# Substitutions in an antibody Fv modelled against HPr

The surface covered by the binder lay on the phosphocarrier protein HPr from Bacillota. It combined helices bearing both nonpolar and basic side chains, a largely charged stretch of strand, and the adjoining loops.

Target sequence: MTSKKYVIKNTIGLHARPAALFVKKAAEFESKIKVVKDDKEADAKSIISIMALGAVKGAEIVINANGDDSESAVEALVELLDSFAE

Starting Fv: VH: QVQLQQSGPRLVRPSQTLSLTCAISGDSLSAGFRAGSWIRQSPSRGLEWLGRTFVFGFVLDDYAVSVKSRITVNPDTSRNQFTLQLNSVTPEDTALYYCARPNPDDDSYGGTFDYWGQGTLVTVSS VL: QSALTQPASVSGSPGQSITISCTGTSSDIGRFDLVSWYQQHPDKAPKVLLYEVNKRPSGVSSRFSGSKSGNTASLTISGLQAEDQADYHCSSYAGNGEDVFGGGTKLTVL

Folding the sequences together gives this model.
């Protein structure tokens, strides 16, 4: 299991197009991936679950991945989140 | 004004595929974050969400567990419509079928049903 | 069987306030703030009244309000009018991309 904290940097957070891109990237990996905000947990491969977190700019999330590719998955997702420069 | 117009057969035989189309006017399926859902209504089950498709330059789909093995929802951005295919139907699939879409201006999560088609009563019978 | 429980019927007189409940579980209503309410008149498609628990779309009267506590969401209609006589449905996100509906409530205005 790989776990990483991340503070959302982009203005709209994990909504609409950023959320869709995040979910698409997560789906490329075999690991089970969960995103936690406060005490809410979302399946990273479900766009509705991700958007329901309400992860806006400044929100602290935790990305948890469990599987053989878990380290690669978390690294790729963090890189994608960093690319939402806004 | 956004409107959803449904079309498709009203009678389908058991074991066949139910196919319905939802045509959109007053908005474009390819304009930014857009989504479409199918919902059915029957006296025994009430309203039942079946599935949705999201379109963002690529397609993501969610399906209800109860129909996941038999359902496909396909967007067609060039025709500004989306379709329902439900395979291997039985009389239990007899229902009033609706298409529905969120209003993207409300910043909803894409699962709100703001615009509804007129409904298509589909009977599954021999 | 509906995933969310609503009373089968409620009634009220013009000018009164009424409340319709929608009870789910800690996996849907209790976990997410993604409850919607729909009004459906006979032979018509549903019309959205509220989304995200208490938000009103443009054009929906402020007589409709929503709240949630634990696993139960509530729709309140104040200043009841004859045209409010209809079926009312709740829905909630239930995780894994799924939405679920309540069984519906028939409101009678006496």
């Amino acid at each position: 299991m790989t776990s990483k904290k991340y503070v959302i940097k982009n203005t709209i957070g994990l909504h609409a197009r950023p959320a869709a891109l995040f979910v698409k990237k997560a789906a490329e990996f075999e690991s089970k991936i969960k995103v936690v905000k406060d005490d809410k947990e979302a399946d990273a491969k479900s766009i509705i679950s991700i958007m329901a977190l309400g992860a806006v700019k400044g929100a602290e999330i935790v990305i948890n991945a469990n599987g053989d590719d878990s380290e690669s998955a978390v690294e790729a997702l963090v890189e994608l989140l960093d690319s939402f420069a806004e | 004004q956004v409107q959803l117009q449904q079309s498709g057969p009203r009678l389908v035989r058991p074991s066949q595929t139910l196919s319905l189309t939802c045509a959109i006017s007053g908005d474009s399926l390819s304009a930014g974050f857009r989504a479409g859902s199918w919902i059915r209504q029957s006296p025994s089950r009430g309203l039942e969400w079946l599935g949705r498709t999201f379109v963002f330059g690529f397609v993501l789909d969610d399906y209800a567990v109860s129909v996941k093995s038999r359902i496909t929802v396909n967007p067609d951005t060039s025709r500004n419509q989306f379709t329902l295919q439900l395979n291997s139907v039985t009389p239990e699939d007899t229902a009033l079928y609706y298409c529905a879409r969120p209003n993207p201006d409300d910043d909803s999560y894409g699962g709100t049903f703001d615009y509804w088609g007129q409904g298509t009563l589909v009977t599954v019978s021999s | 069987q509906s995933a969310l429980t609503q009373p089968a019927s409620v009634s009220g007189s013009p000018g009164q306030s009424i409340t319709i409940s929608c009870t789910g579980t800690s996996s849907d209503i209790g976990r997410f703030d993604l409850v919607s309410w729909y009004q459906q008149h006979p032979d018509k498609a549903p019309k959205v009244l509220l989304y995200e628990v208490n938000k009103r779309p443009s054009g929906v009267s402020s007589r409709f309000s929503g709240s949630k506590s634990g696993n139960t969401a509530s729709l309140t209609i104040s200043g009841l009018q004859a045209e409010d006589q209809a079926d009312y449905h709740c829905s909630s996100y239930a995780g894994n991309g799924e939405d679920v509906f309540g069984g519906g409530t028939k409101l009678t205005v006496l």

All structures and binding outcomes described here were predicted by computation, and none was measured. Each design added one substitution to the reference, meaning the best design up to that point. Binder residues are labelled VH or VL and numbered sequentially along each chain, not by an antibody scheme. The starting Fv, which was the first reference, could not be placed on HPr with confidence.

## 1. VH p.Tyr109Leu

Engineered into the reference, VH p.Tyr109Leu loosened predicted binding to HPr. It replaced an aromatic ring and its hydroxyl in CDR-H3 with a branched aliphatic side chain. Neither version had a reliable pose, so no contact could account for the loss.

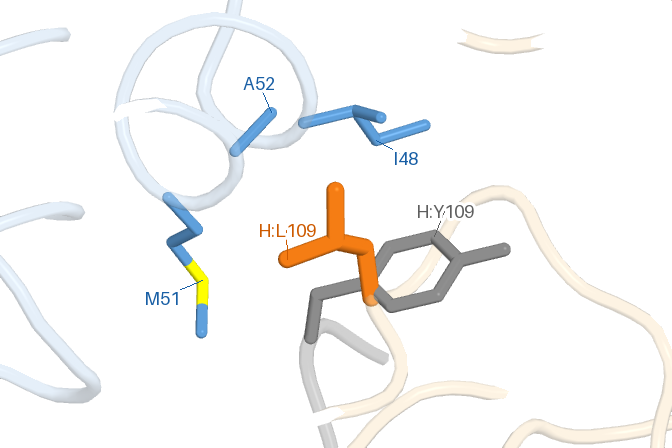
VH p.Tyr109Leu with HPr Ile48, Met51 and Ala52, showing the old side chain in gray, the new one in orange and target residues in blue. Only one of the repeated predictions is pictured each time, with dashes for its possible hydrogen bonds; only those that persist from model to model count as bonds in the text.

## 2. VL p.Gly95Tyr

The model indicated that VL p.Gly95Tyr left binding about the same. A flexible CDR-L3 glycine gave way to a large aromatic residue, but the placement of the Fv remained uncertain. The substitution was not kept.

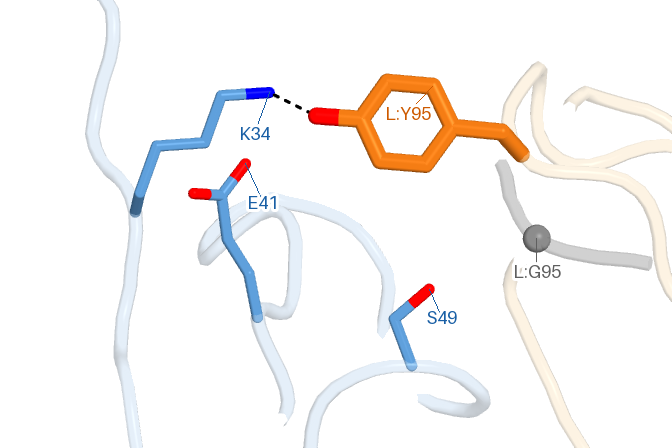
VL p.Gly95Tyr with HPr Lys34, Glu41 and Ser49.

## 3. VL p.Tyr93Phe

The predicted interaction made by the VL p.Tyr93Phe variant lost strength against the reference. This CDR-L3 substitution kept the ring and removed only the hydroxyl. That suggested a role for hydrogen bonding, although neither model was reliable enough to identify a partner.

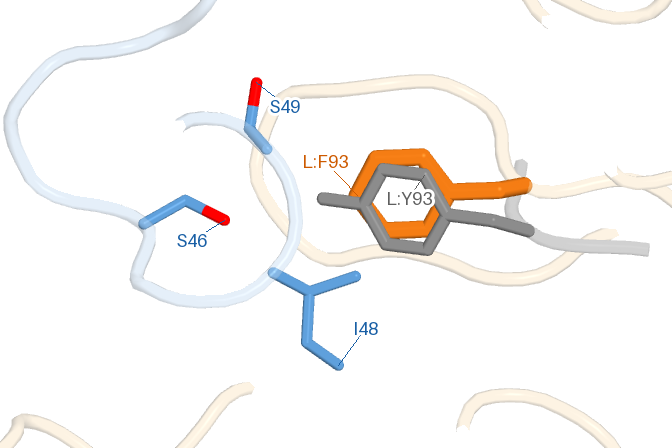
VL p.Tyr93Phe with HPr Ser46, Ile48 and Ser49.

## 4. VL p.Asn96Gly

If VL p.Asn96Gly were made, binding to HPr would be expected to change little. Removing this amide side chain from CDR-L3 left the binding mode unresolved, and the asparagine was retained.

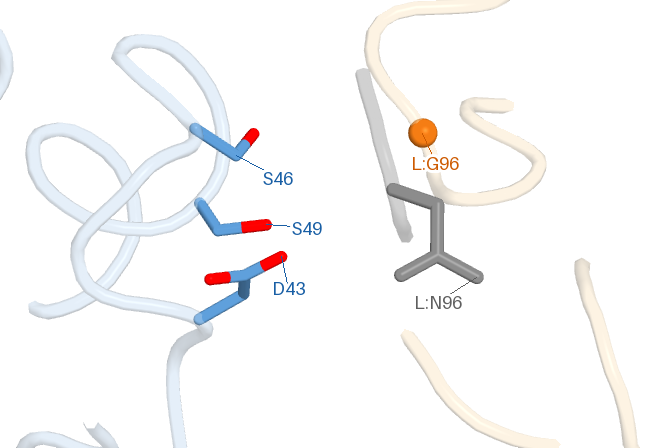
VL p.Asn96Gly with HPr Asp43, Ser46 and Ser49.

## 5. VH p.Phe58Thr

The VH p.Phe58Thr variant, built from the reference, was predicted to be the weaker binder. A small polar side chain replaced a phenyl ring in CDR-H2. Loss of nonpolar surface was a plausible cause, though there were no dependable contacts to confirm it.

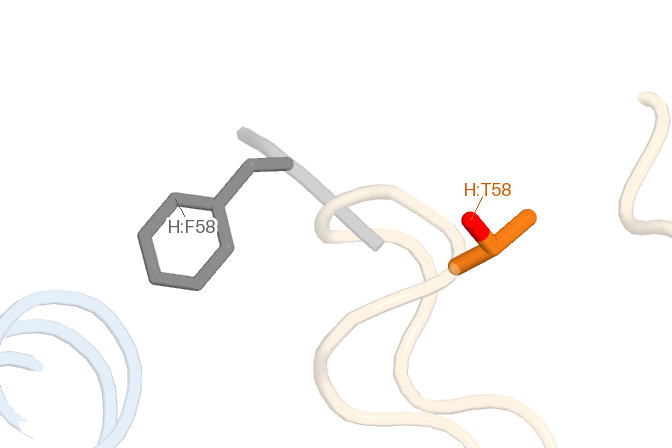
VH p.Phe58Thr with the old binder laid onto the new pose and no HPr residue close enough to draw.

## 6. VH p.Ser108Thr

When VH p.Ser108Thr was introduced, computed binding held steady. Threonine preserved the hydroxyl at this CDR-H3 position and added a methyl group, a modest change that appeared to be tolerated. The pose stayed uncertain, and serine was kept.

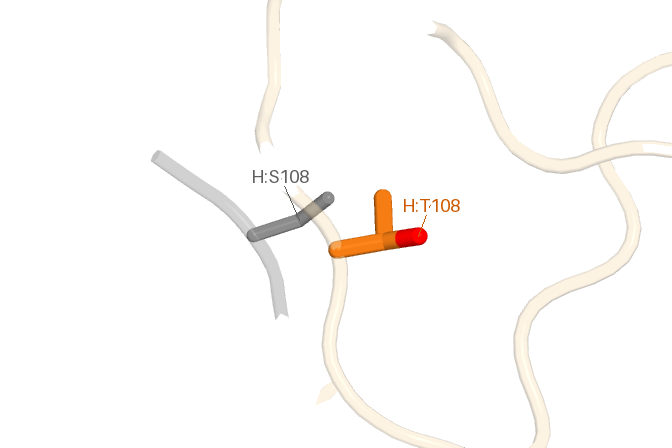
VH p.Ser108Thr, with no HPr residue near enough to be shown.

## 7. VL p.Gly97Phe

Placed in the reference, VL p.Gly97Phe loosened modelled binding. It added a bulky nonpolar ring to CDR-L3 and removed the backbone freedom of glycine. Without a trustworthy pose on either side of the change, the cause remained open.

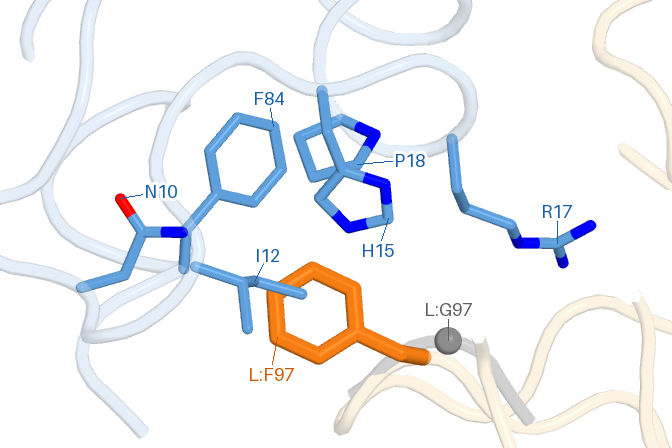
VL p.Gly97Phe with HPr Asn10, Ile12, His15, Arg17, Pro18 and Phe84, the old binder laid onto the new pose.

## 8. VH p.Arg52Tyr

According to the model, VH p.Arg52Tyr weakened the interface with HPr. A long, positively charged side chain in CDR-H2 became a neutral aromatic one. Neither Fv docked convincingly, so the loss could not be traced to a contact.

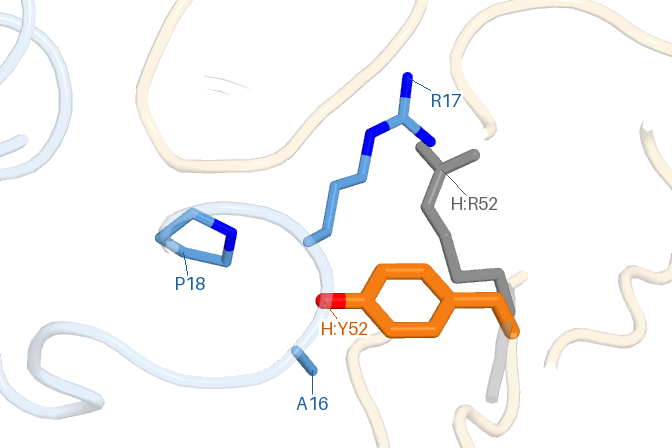
VH p.Arg52Tyr with HPr Ala16, Arg17 and Pro18, the old binder laid onto the new pose.

## 9. VH p.Arg52Leu

The computed interaction of the VH p.Arg52Leu variant lost strength against the reference. The pose was again undefined. Since aromatic and aliphatic replacements both fared worse, the charge, reach or hydrogen bonding of arginine may have mattered at this CDR-H2 position.

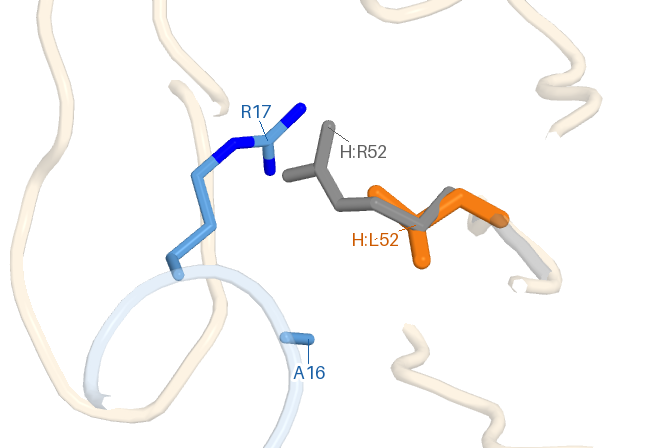
VH p.Arg52Leu with HPr Ala16 and Arg17, the old binder laid onto the new pose.

## 10. VH p.Phe54Lys

If VH p.Phe54Lys were made, binding would be expected to suffer. It put a flexible cation in place of a hydrophobic CDR-H2 ring. Lysine is costly to bury, but the uncertain poses could not show whether that applied here. The starting Fv remained the reference.

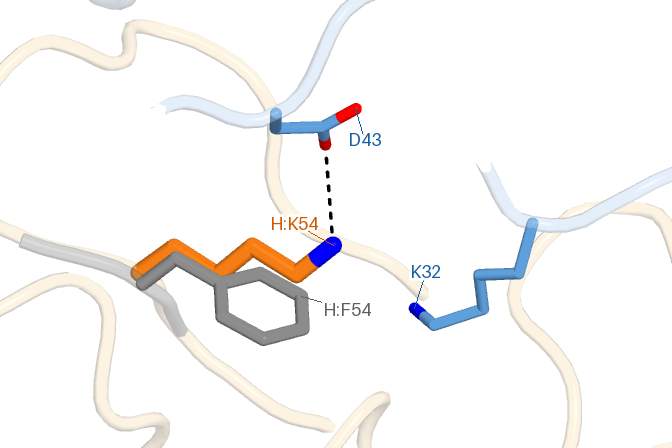
VH p.Phe54Lys with HPr Lys32 and Asp43, the old binder laid onto the new pose.

## 11. VH p.Tyr109Arg

Built from the reference, the VH p.Tyr109Arg variant was predicted to be the stronger binder. The Fv could now be placed on HPr, yet the new CDR-H3 arginine made no consistent contact with it, so direct contacts did not explain the gain. Because leucine had fared worse here, the benefit probably arose from a property of arginine and not simply from removing the ring. This design became the reference.

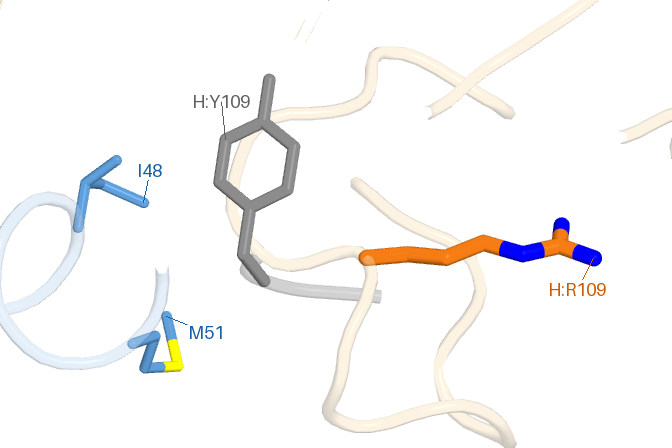
VH p.Tyr109Arg with HPr Ile48 and Met51.

## 12. VH p.Leu60Glu

Introducing VH p.Leu60Glu gave looser predicted binding. In the reference, this CDR-H2 leucine rested against HPr Ala20, Val23 and Ile47, a nonpolar patch on the helices. With glutamate, the Fv no longer had a reliable pose. The likely reason was that a carboxylate on this patch would have to shed water without gaining a polar partner.

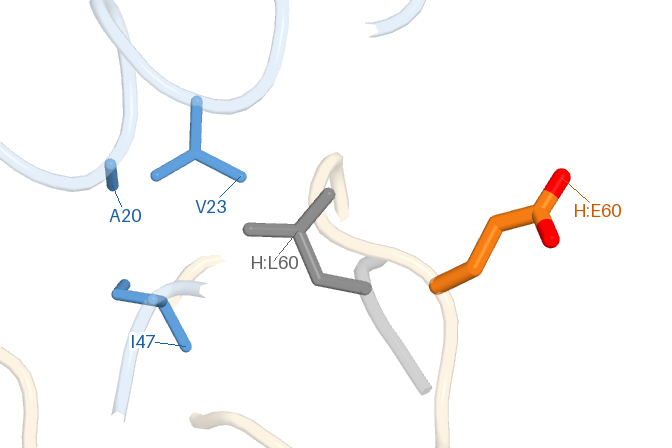
VH p.Leu60Glu with HPr Ala20, Val23 and Ile47.

## 13. VH p.Pro104Leu

Engineered into the reference, VH p.Pro104Leu tightened predicted binding. The CDR-H3 proline had made no persistent contact, whereas leucine packed against HPr Met51. The backbone of neighbouring VH Asp105 also gained a hydrogen bond to HPr His15. Leucine probably supplied a good nonpolar match for methionine, and removing the proline may have let the loop adjust. The substitution was carried forward.

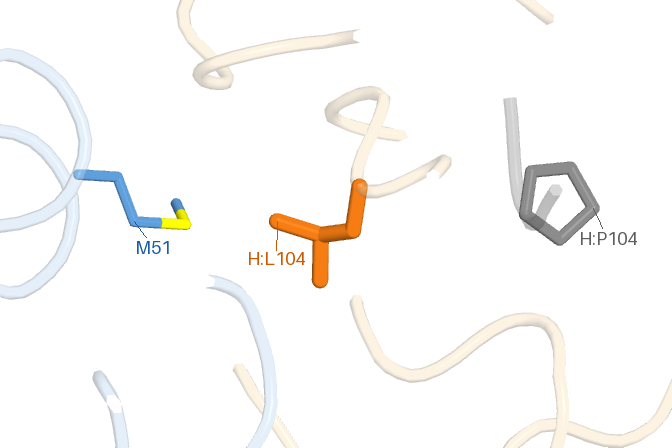
VH p.Pro104Leu with HPr Met51, the old binder laid onto the new pose.

## 14. VL p.Gly97His

The model indicated that VL p.Gly97His strengthened the interface. Glycine had only grazed HPr Ser46, while histidine packed against it. Elsewhere, VL Phe32 came to rest on HPr Lys40, VL Asn96 met HPr Asp43, and VL Tyr93 gained a hydrogen bond to the backbone of HPr Ser49.

The smaller, polar imidazole may have suited this polar part of the site better than phenylalanine, although that residue had been tested in an earlier reference. This design became the new reference.

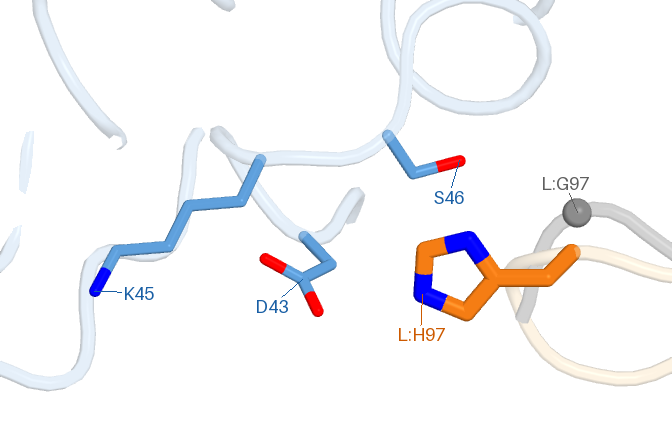
VL p.Gly97His with HPr Asp43, Lys45 and Ser46.

## 15. VH p.Arg109Tyr

The predicted interaction made by the VH p.Arg109Tyr variant lost a great deal of strength against the reference. By this stage, the CDR-H3 arginine lay against HPr Ala52 and hydrogen-bonded to its backbone. The restored tyrosine packed against HPr Met51 instead.

VH Arg52 gained contact with HPr Ile48, but the backbones of VH Leu104 and Asp105 lost their hydrogen bonds to HPr His15, as did that of VL Arg31 to HPr Lys40. The guanidinium group, a good donor to backbone carbonyls, may have held CDR-H3 in a position that supported the wider interface.

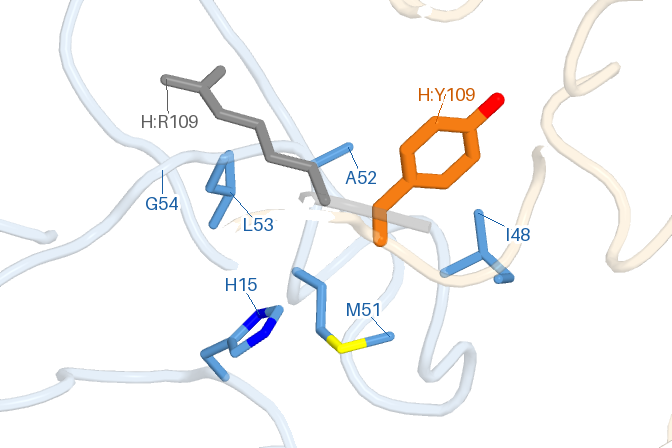
VH p.Arg109Tyr with HPr His15, Ile48, Met51, Ala52, Leu53 and Gly54.

## 16. VH p.Phe58Tyr

If VH p.Phe58Tyr were made, binding would be expected to be severely compromised. The CDR-H2 phenylalanine lay across HPr Ala20, Leu21 and Lys24, and tyrosine lost the Leu21 contact. VH Leu60 parted from HPr Ala20 and Val23, while VH Phe56 gained contact with HPr Ile47 but lost its backbone hydrogen bond to HPr Arg17.

The added hydroxyl probably fitted this largely nonpolar surface poorly and displaced the loop. Together with the threonine result, this pointed to a preference for a large, fully nonpolar side chain.

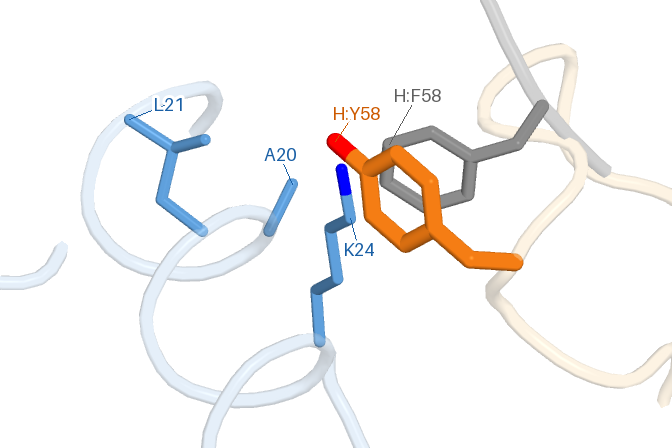
VH p.Phe58Tyr with HPr Ala20, Leu21 and Lys24, the old binder laid onto the new pose.

## 17. VH p.Ser108Met

The VH p.Ser108Met variant, built from the reference, was predicted to be much the weaker binder. The serine had hydrogen-bonded to HPr His15 through its backbone, whereas methionine only brushed that residue. Backbone hydrogen bonds from VH Leu104 to HPr His15 and from VL Arg31 to HPr Lys40 also disappeared. Since threonine had been tolerated in the starting Fv, a small hydroxyl-bearing residue here may have helped maintain the shape of CDR-H3.

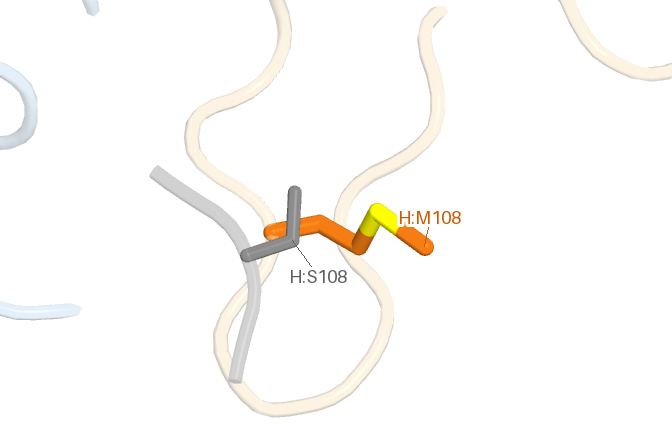
VH p.Ser108Met, with no HPr residue close enough to draw.

## 18. VH p.Leu104Tyr

When VH p.Leu104Tyr was introduced, computed binding became far looser. The CDR-H3 leucine had provided packing against HPr Met51 and a backbone hydrogen bond to HPr His15, but tyrosine kept no stable contact. VH Leu60 lost HPr Val23, and VL Arg31 and Phe32 lost HPr Lys40. VH Phe56 gained HPr Ile47, while VL Arg31 moved near the like charge of HPr Lys34.

Leucine thus outperformed both proline and tyrosine, perhaps because it could reach the methionine without the bulk of an aromatic ring.

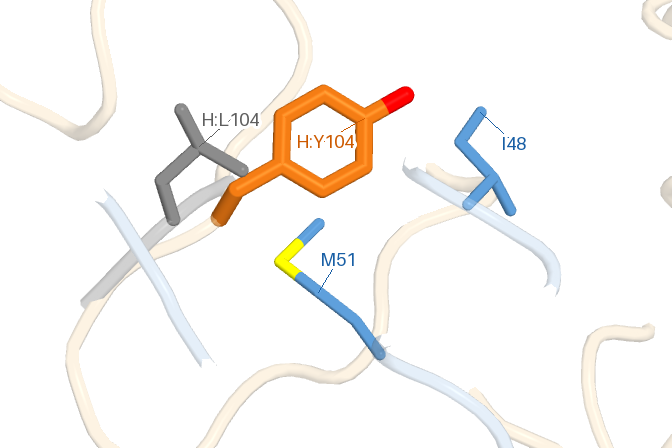
VH p.Leu104Tyr with HPr Ile48 and Met51.

## The resulting Fv and the preferences of HPr

The best design overall was design 14, carrying VH p.Pro104Leu + VH p.Tyr109Arg + VL p.Gly97His. Its predicted binding was far better than that of the starting Fv, and its interface was modelled with moderate confidence.

Final Fv: VH: QVQLQQSGPRLVRPSQTLSLTCAISGDSLSAGFRAGSWIRQSPSRGLEWLGRTFVFGFVLDDYAVSVKSRITVNPDTSRNQFTLQLNSVTPEDTALYYCARPNLDDDSRGGTFDYWGQGTLVTVSS VL: QSALTQPASVSGSPGQSITISCTGTSSDIGRFDLVSWYQQHPDKAPKVLLYEVNKRPSGVSSRFSGSKSGNTASLTISGLQAEDQADYHCSSYAGNHEDVFGGGTKLTVL

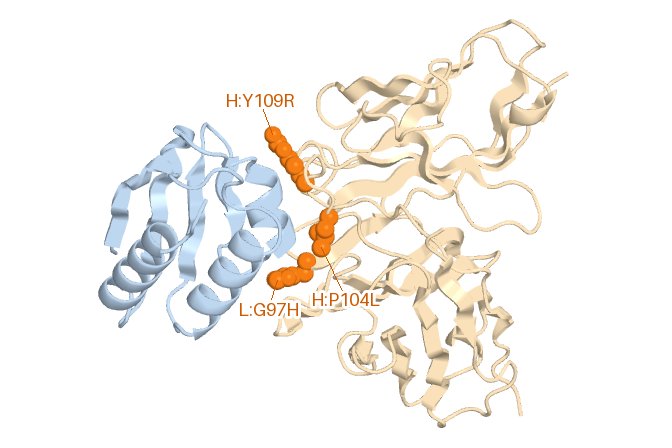
The whole final complex, with HPr in pale blue, the Fv in pale orange and the side chains that differ from the start as orange spheres.

The predictions favored a nonpolar CDR-H2 over the HPr helices. VH Phe54 covered HPr Ile47 and Ile48, VH Phe56 met HPr Ala16, Arg17 and Ala20, and VH Phe58 and Leu60 extended this packing toward HPr Leu21, Val23 and Lys24. In CDR-H3, they favored an aliphatic side chain at VH 104 against HPr Met51, a small polar residue at VH 108, and arginine at VH 109 to reach the backbone of HPr Ala52, with the loop's own backbone bonded to HPr His15.

On the more polar side of the site, the models favored histidine at VL 97 against HPr Ser46 and tyrosine at VL 93, whose hydrogen bonds to HPr Ser46 and Ser49 offered a likely reason to keep its hydroxyl. VL Arg31 and Phe32 engaged the strand around HPr Lys40, although they, like VH Phe56, were never varied.

The changes to avoid, on these predictions, were charge at VH 54 or 60, a hydroxyl at VH 58, added bulk at VH 104 or 108 beyond leucine and threonine respectively, phenylalanine at VL 93 or 97, and leucine or tyrosine in place of arginine at VH 52 or 109.